Side-chain replacements in a nanobody against archaeal elongation factor EF1B

The target was an archaeal protein containing the guanine nucleotide exchange domain of the translation elongation factor EF1B beta/delta subunit: MGKMLVIFKLYAEENGQLEGILEEAKALKSAEFKDAKREPIAFGLECLKVGFVLPDKIEGVLEKLEADLKAIPNVTEAEQAGMTLL

The starting binder was a 125-residue nanobody: QVQLQESGGGLVQAGGSLRLSCAASGHTSSIGAMGWFRQAPGKEREFVGAISRNFGTTSYADSVKDRFTISRDNAKNTVYLEMNNLKPEDTAVYYCAASRDILNVPTKEEDYQYWGQGTQVTVSS

In silico complex, binder last:
């Protein structure tokens, strides 16, 4: 079964919320968490850039992951930042 | 453990072109990005450019943008640096570097965990 690597940017109102967001992202069962890094946006504010691996040919798995990320407490936006087949 | 081997360095006239190669071996599945730094005599090592292994996205230093092109051959675990319109200020030891970062194309030396021994590029006027 093929796999894809998907990268999301997760936004919050303040940096202090990012650690809790990371813990929730790691706990998701909808995808395999691979890595995360903070990325500067502006004026000291950061977003959380996260990478996940998903099965390539299962319908709806990407949409499910996106919905789960948007449902994490304090996430104001989840933006798909990249996707590629592995 | 990842090992990097550069090749293709040498002497070239100003305005000329040169192609460097860097082959990776060992635990290459851990590599997320590969790229090039350079160090001229008496200067600090500086970022030249890099490419994501999985996404193929590139990043370049402003001083080489539009003249240098980085490409990859994932099947050979190899990256290339094509240098065009070379200038005497491009004279340096060029180092291949690899990063475990799968999310970004890092531009800072500290984000690269594996390093080659370097290959000399000399641009004569």
């Amino acid at each position: 079964m093929g796999k894809m690597l998907v990268i999301f940017k997760l936004y919050a109102e303040e940096n202090g919320q990012l650690e809790g967001i990371l813990e929730e992202a790691k706990a998701l069962k909808s995808a395999e968490f691979k890595d995360a890094k903070r990325e500067p946006i502006a004026f000291g504010l950061e977003c959380l850039k996260v990478g996940f691996v998903l099965p390539d040919k299962i319908e709806g798995v990407l949409e499910k992951l996106e919905a789960d990320l948007k449902a994490i407490p304090n996430v104001t936006e989840a933006e798909q930042a990249g996707m590629t087949l592995l | 453990q990842v090992q990097l081997q550069e090749s293709g360095g040498g002497l070239v006239q100003a305005g000329g072109s040169l192609r460097l190669s860097c082959a990776a071996s060992g635990h290459t599945s851990s590599i997320g990005a590969m790229g090039w730094f350079r160090q001229a005599p008496g200067k600090e090592r500086e970022f030249v450019g890099a490419i994501s292994r999985n996404f193929g996205t590139t990043s370049y230093a402003d001083s080489v943008k539009d003249r240098f092109t980085i490409s990859r051959d994932n099947a050979k675990n190899t990256v290339y640096l094509e240098m065009n319109n070379l200038k005497p200020e491009d004279t340096a030891v060029y180092y291949c570097a690899a990063s475990r970062d799968i999310l970004n194309v890092p531009t800072k030396e500290e984000d690269y965990q594996y390093w080659g021994q370097g290959t000399q590029v000399t641009v004569s006027s």

The site lay almost wholly on target β-strands. Leu5, Val6, Ile7 and the stretch from Ala81 to Leu85 formed a largely nonpolar surface, with Leu86 in an adjoining loop. Lys34 to Lys37 and Lys49 to Gly51 formed a more charged one. Numbering is sequential along each chain and follows no antibody scheme.

In the starting binder's CDR2, Asn54 touched target Leu5 and made a backbone hydrogen bond with Thr84, while Phe55 covered Leu5, Ile7 and Gly82 to Thr84. In CDR3, Asp101 rested on target Lys37 and Ile102 on Asp35. Leu103 lay against target Ile7, Asp35 to Lys37 and Lys49, making a backbone hydrogen bond with Lys49, to which Asn104 also hydrogen-bonded.

All structures and outcomes here were computed, and none was measured. Each round made replacements in the current lead, initially the starting binder, and was judged against it.

Round 1 combined Ala33Ser, Asn54Ile and Phe55Leu, and was predicted to destabilize the complex. Ile54 spread over the target patch that Phe55 had covered but lost the hydrogen bond to Thr84, while Leu55 reached only Ile7 and Ala81. Binder position 33 made no lasting contact in either form. New contacts, including a salt bridge from binder Asp101 to target Lys37, evidently did not compensate.

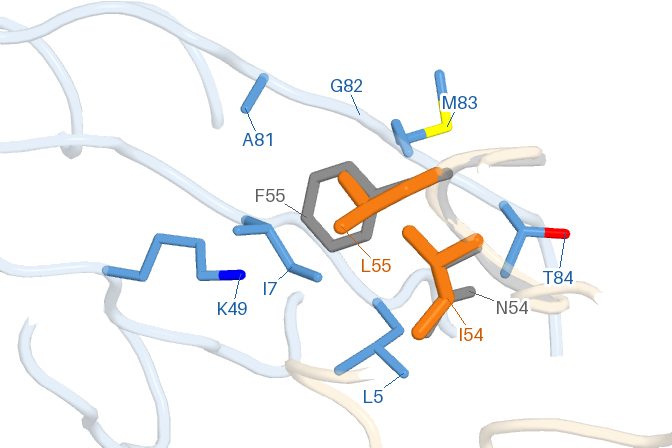
Asn54Ile and Phe55Leu near target Leu5, Ile7 and Ala81 to Thr84, with the old binder overlaid on the new pose; old side chains are gray, new ones orange and target residues blue. These views use one predicted model apiece and draw its polar contacts as dashes; a bond that most other predictions lack is treated as absent in the text.

In round 2, Phe55Gln was strongly disfavored by the calculation, which could no longer place the binder reliably. A polar amide was probably a poor substitute for a flat ring lying over target Leu5, Ile7 and Gly82 to Thr84.

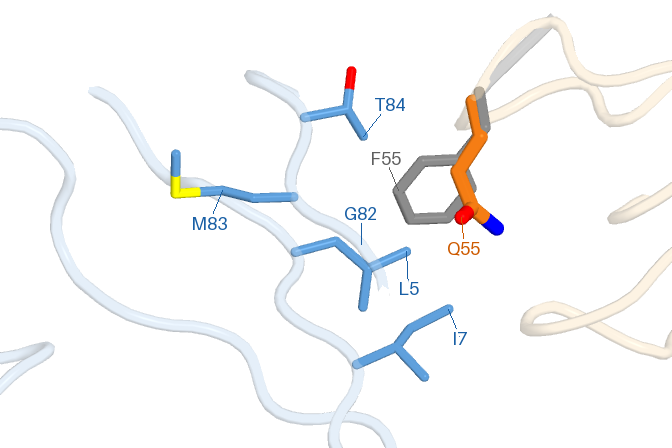
Phe55Gln overlaid on the earlier pose, near target Leu5, Ile7 and Met83.

Ile102Arg, in round 3, was predicted to be very harmful and left the binding mode uncertain. Ile102 had touched target Asp35, which might seem to invite a positive partner. Lysines flank that aspartate, however, and a long cation may have been unwelcome among them.

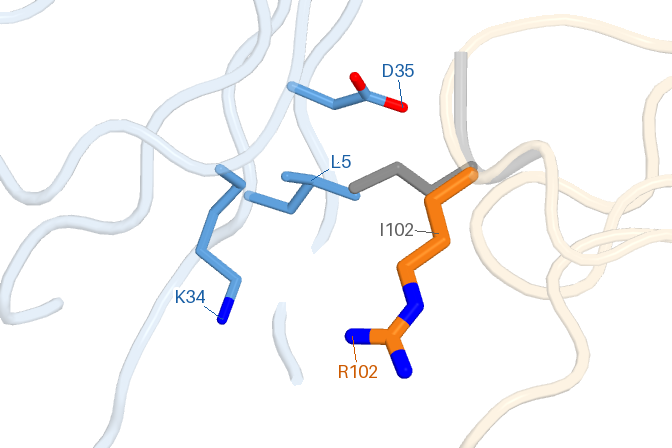
Ile102Arg overlaid on the earlier pose, beside target Leu5, Lys34 and Asp35.

Round 4 brought together Met34Ser, Asn54Met and Leu103Phe, and was predicted to stabilize the complex. The pose shifted. Met54 gave up the hydrogen bond to target Thr84 but extended across Leu5 to Ile7 and Gly82 to Thr84, while Phe55 retreated to Ile7 alone. Phe103 kept the leucine's target neighbors and added Val50, though the backbone bond to Lys49 disappeared. Ile102 now lay on target Leu5 and Lys34, and Asn104 hydrogen-bonded to Lys37.

Broader nonpolar coverage of the strands was a plausible source of the gain. No single replacement could be credited, and even binder position 34, which had no steady target contact, might have acted indirectly. This variant became the current lead, with all three replacements carried forward.

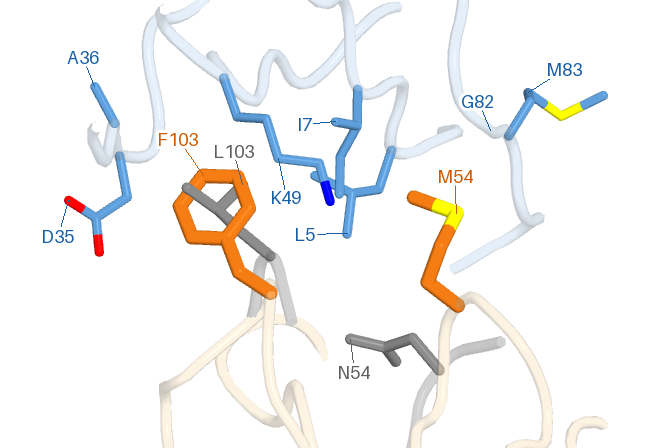
Asn54Met and Leu103Phe against target Leu5, Ile7, Asp35, Lys49 and Met83.

For Arg53Gly, Phe55Val and Ile102Leu in round 5, the predicted effect was strongly negative, and no dependable pose emerged. Glycine removed the side chain that had rested on target Leu86, valine offered less surface to Ile7, and leucine altered the shape facing Leu5 and Lys34. Their individual shares could not be separated.

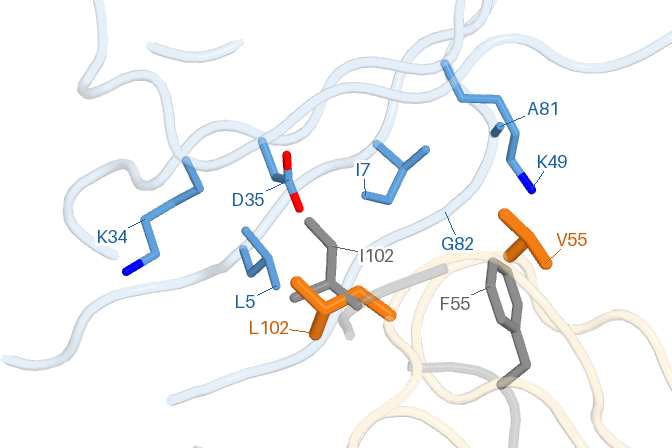
Phe55Val and Ile102Leu near target Leu5, Ile7 and Lys34.

Round 6 tested Phe55Asp alone, which was computed to be highly unfavorable. The complex lost its defined arrangement, even though Phe55 now touched only target Ile7. A carboxylate is costly to strip of water, and an isoleucine offers it nothing in return.

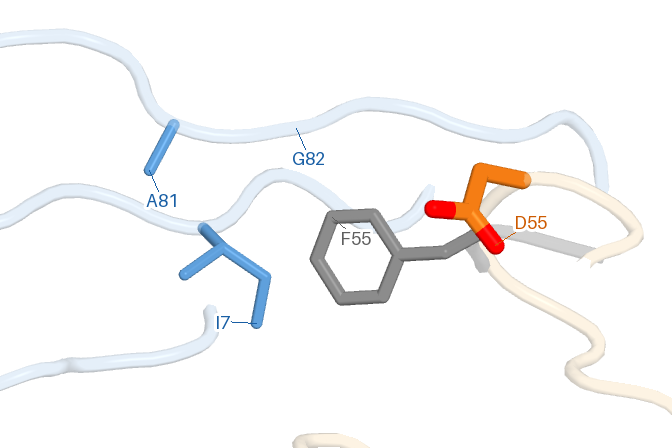
Phe55Asp beside target Ile7, Ala81 and Gly82.

Met54Trp, Phe55Trp and Asn104Gly, in round 7, were disfavored by the calculation. In a shifted pose, Trp55 occupied much of the methionine's former patch, and Trp54 lay on target Leu5, Thr84 and Leu86. Gly104 lost the hydrogen bond to target Lys37, which formed a salt bridge with Asp101, and Ile102 left Leu5. The larger rings seemed to redistribute the packing without improving it, although the missing hydrogen bond may also have mattered.

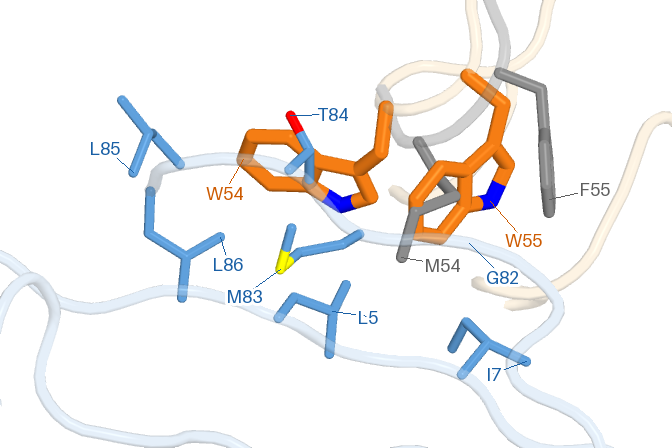
Met54Trp and Phe55Trp near target Leu5, Ile7 and Gly82 to Leu86.

Round 8 introduced Ser30Tyr, Arg53Gln and Phe103Asp, which were predicted to destabilize the complex severely. The binder's position became uncertain. Ser30 had only grazed target Lys34, and Arg53 had leaned on Leu86, but Phe103 had spanned Ile7, Asp35 to Lys37, Lys49 and Val50. Exchanging that ring for a small anion near target Asp35 was the likeliest cause, though not an isolated one.

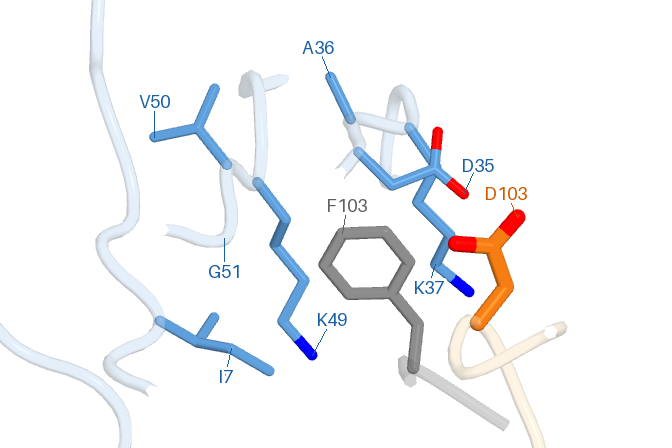
Phe103Asp overlaid on the earlier pose, among target Ile7, Asp35, Lys37 and Lys49.

The calculation strongly disfavored Arg53His, Phe55Arg and Phe103Ile in round 9, and settled on no trustworthy pose. The variant shortened the side chain at target Leu86, brought a charge toward Ile7 and removed the ring beside Lys37 and Lys49. Any of these could have contributed.

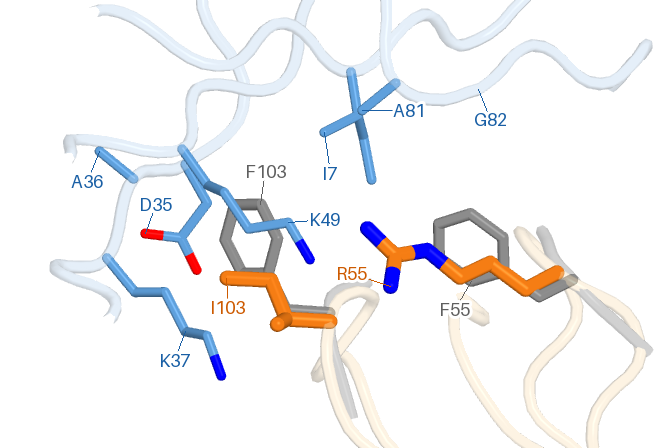
Phe55Arg and Phe103Ile overlaid on the earlier pose, near target Ile7, Lys37 and Lys49.

In round 10, Arg53Lys, Phe55Leu and Phe103Gly were predicted to be very harmful, again without a credible placement. Lysine kept the charge of the residue beside target Leu86, but both phenyl rings were gone. Glycine in particular left nothing to fill the space between target Ile7, Ala36 and Val50.

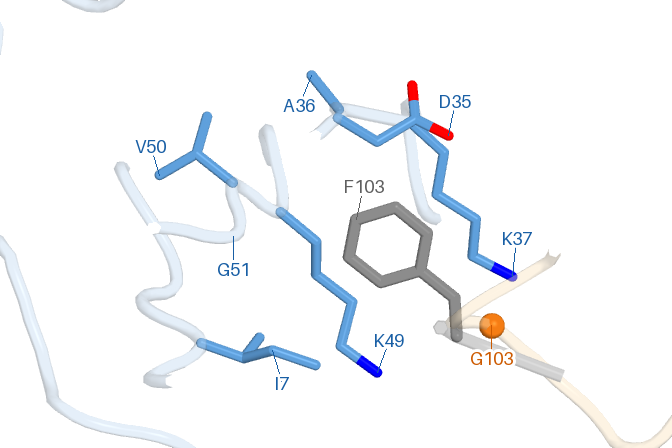
Phe103Gly overlaid on the earlier pose, near target Ile7, Ala36 and Val50.

Round 11, with Met54Gln, Phe55Trp and Ile102Leu, was computed to be highly unfavorable and gave no reliable structure for the complex. Glutamine has roughly the reach of methionine, but its amide was probably ill suited to the target's Leu5 to Ile7 surface. The changes beside target Ile7 and Lys34 clouded that reading.

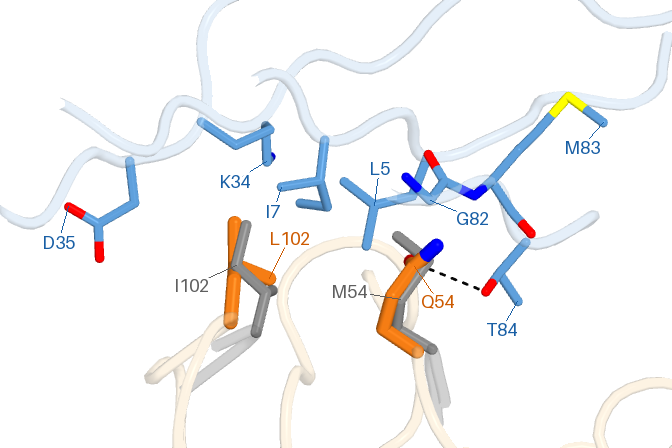
Met54Gln and Ile102Leu near target Leu5, Ile7, Lys34 and Met83.

Phe103Ile stood alone in round 12, and its predicted effect was strongly negative. The pose dissolved into uncertainty, so hydrophobicity alone was insufficient here. A short, β-branched side chain presumably could not reach between target Ile7 and the aliphatic stems of Lys37 and Lys49 as phenylalanine, and earlier leucine, had done.

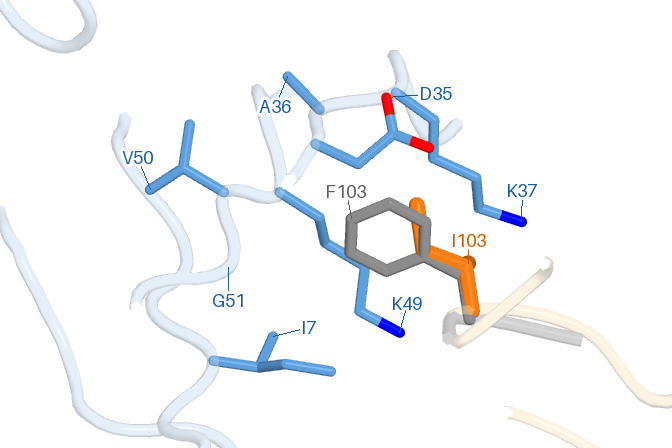
Phe103Ile overlaid on the earlier pose, among target Ile7, Lys37, Lys49 and Val50.

Ser30Tyr, Met54Ile and Ile102Tyr, in round 13, were predicted to destabilize the complex greatly. No convincing pose remained. Two bulky rings replaced smaller residues near target Lys34, and a branched side chain replaced the flexible methionine over Leu5 to Ile7. Crowding and lost reach were both possible explanations.

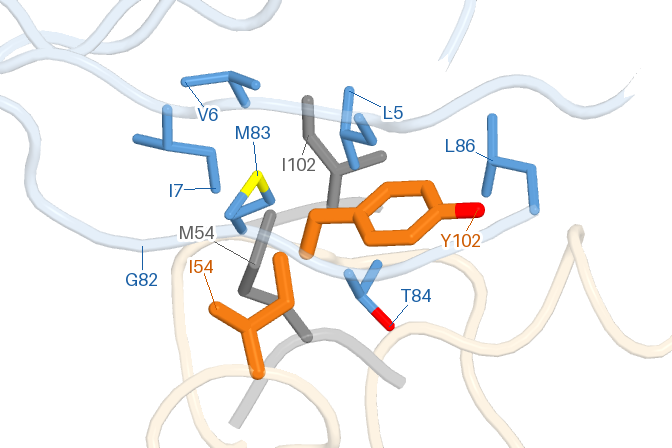
Met54Ile and Ile102Tyr near target Leu5 to Ile7 and Gly82 to Thr84.

Round 14 isolated Phe55Leu, which the calculation strongly disfavored. Leucine had touched target Ile7 in round 1, but in this background the binder could not be placed with confidence. The ring's lone contact with Ile7 hardly explained so large a loss; it may also have supported the shape of CDR2.

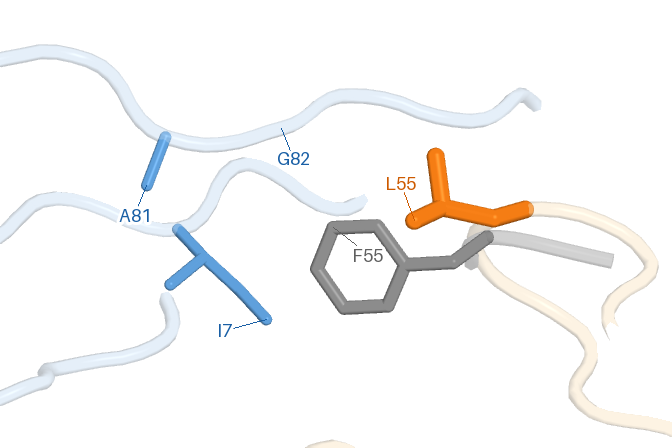
Phe55Leu beside target Ile7, Ala81 and Gly82.

Met54Ile, Phe103Leu and Asn104Asp together, in round 15, were predicted to be very harmful. Ile54 retained only target Leu5 and Thr84, and Leu103 lost Val50 while regaining the backbone bond to Lys49. Asp104 formed salt bridges with target Lys37 and Lys49 but also approached the like charge of Glu39. Binder Asp101 paired with Lys37 too, and Phe55 reached Gly82. The added ion pairs apparently did not offset the reduced packing or the possible repulsion.

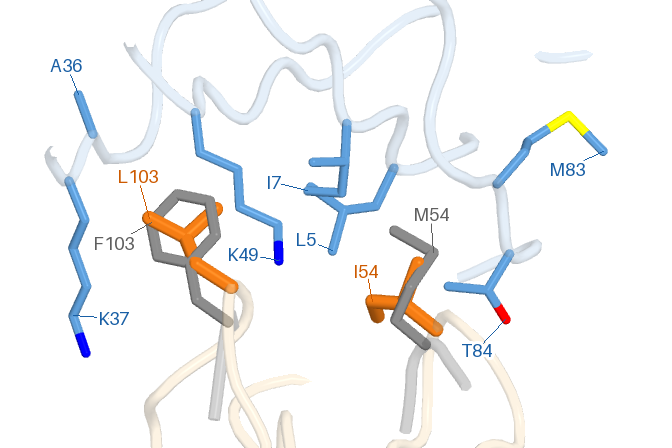
Met54Ile and Phe103Leu near target Leu5, Ile7, Lys37, Lys49 and Thr84.

In round 16, Ile102Leu alone was computed to be highly unfavorable. Leucine kept the contact with target Leu5 but lost Lys34. Asn104 also lost its hydrogen bond to target Lys37, which paired with Asp101 instead. Moving one methyl branch seemed enough to disturb how CDR3 sat, and may have contributed to the losses in rounds 5 and 11.

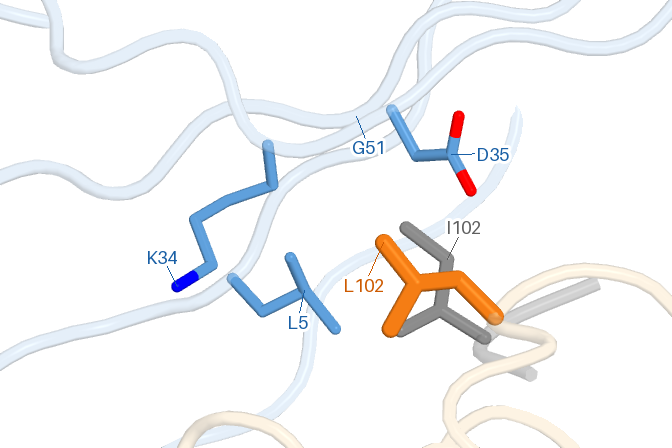
Ile102Leu beside target Leu5, Lys34 and Asp35.

Ser29Arg, in round 17, was predicted to be harmless but brought no clear gain, and it was not kept. This CDR1 position still touched target Leu86, and arginine also reached Lys3. Any benefit from the added packing may have been cancelled by the proximity of two positive charges.

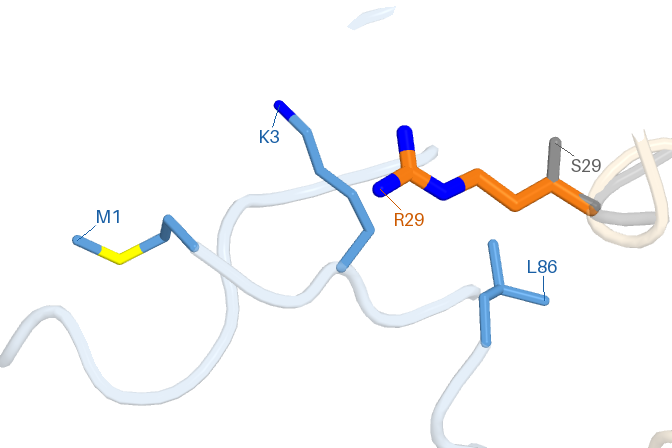
Ser29Arg near target Met1, Lys3 and Leu86.

Round 18 made Asn104Asp alone, and it was favored by the calculation. The hydrogen bond to target Lys37 became a salt bridge with almost no change in side-chain size, so charge complementarity was the likely benefit. The loss in round 15 therefore probably stemmed from the accompanying replacements at binder positions 54 and 103, which may also have altered where the aspartate sat. This variant became the current lead.

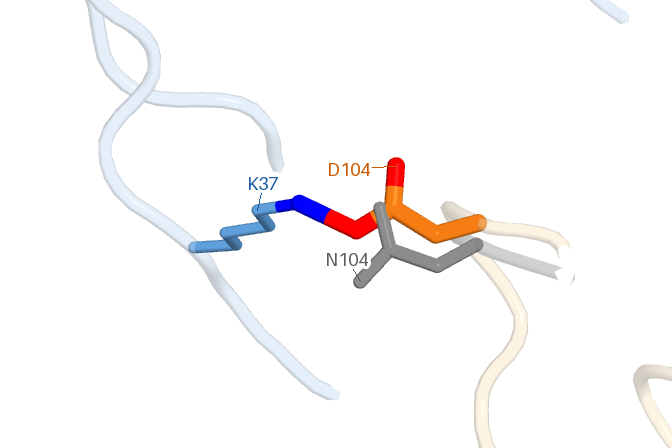
Asn104Asp beside target Lys37.

The best design overall thus carried Met34Ser, Asn54Met, Leu103Phe and Asn104Asp. Its interface was modelled with confidence, and it was predicted to be far more favorable than the starting binder: QVQLQESGGGLVQAGGSLRLSCAASGHTSSIGASGWFRQAPGKEREFVGAISRMFGTTSYADSVKDRFTISRDNAKNTVYLEMNNLKPEDTAVYYCAASRDIFDVPTKEEDYQYWGQGTQVTVSS

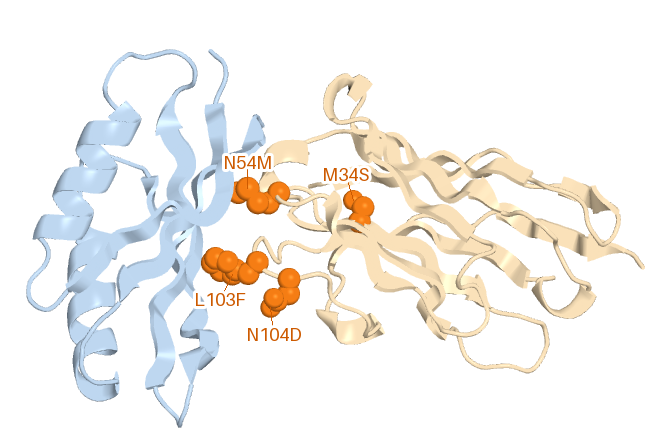
The whole final complex, with the target pale blue, the binder pale orange and side chains that differ from the start as orange spheres.

Against this target, the predictions favored closely fitted nonpolar side chains across the strands, supplemented by one well-placed charge. In CDR2, they favored a long, flexible methionine at 54 over target Leu5 to Ile7 and Gly82 to Thr84, although it was never tested alone, and phenylalanine at 55 beside Ile7. In CDR3, they favored isoleucine at 102 against target Leu5 and Lys34, phenylalanine at 103 between Ile7, Lys37 and Lys49, and aspartate at 104 paired with Lys37. At target Leu86, binder position 29 accepted serine or arginine, while Arg53 was changed only in combinations, leaving its importance unresolved.

The calculations argued against polar or charged residues at binder position 55, arginine at 102, and even conservative exchanges such as leucine at 55 or 102 and isoleucine at 103. A salt bridge from binder Asp101 to target Lys37 appeared in several disfavored variants, so an extra ion pair was no sign of improvement by itself. Added charge was predicted to help only when the surrounding packing was preserved.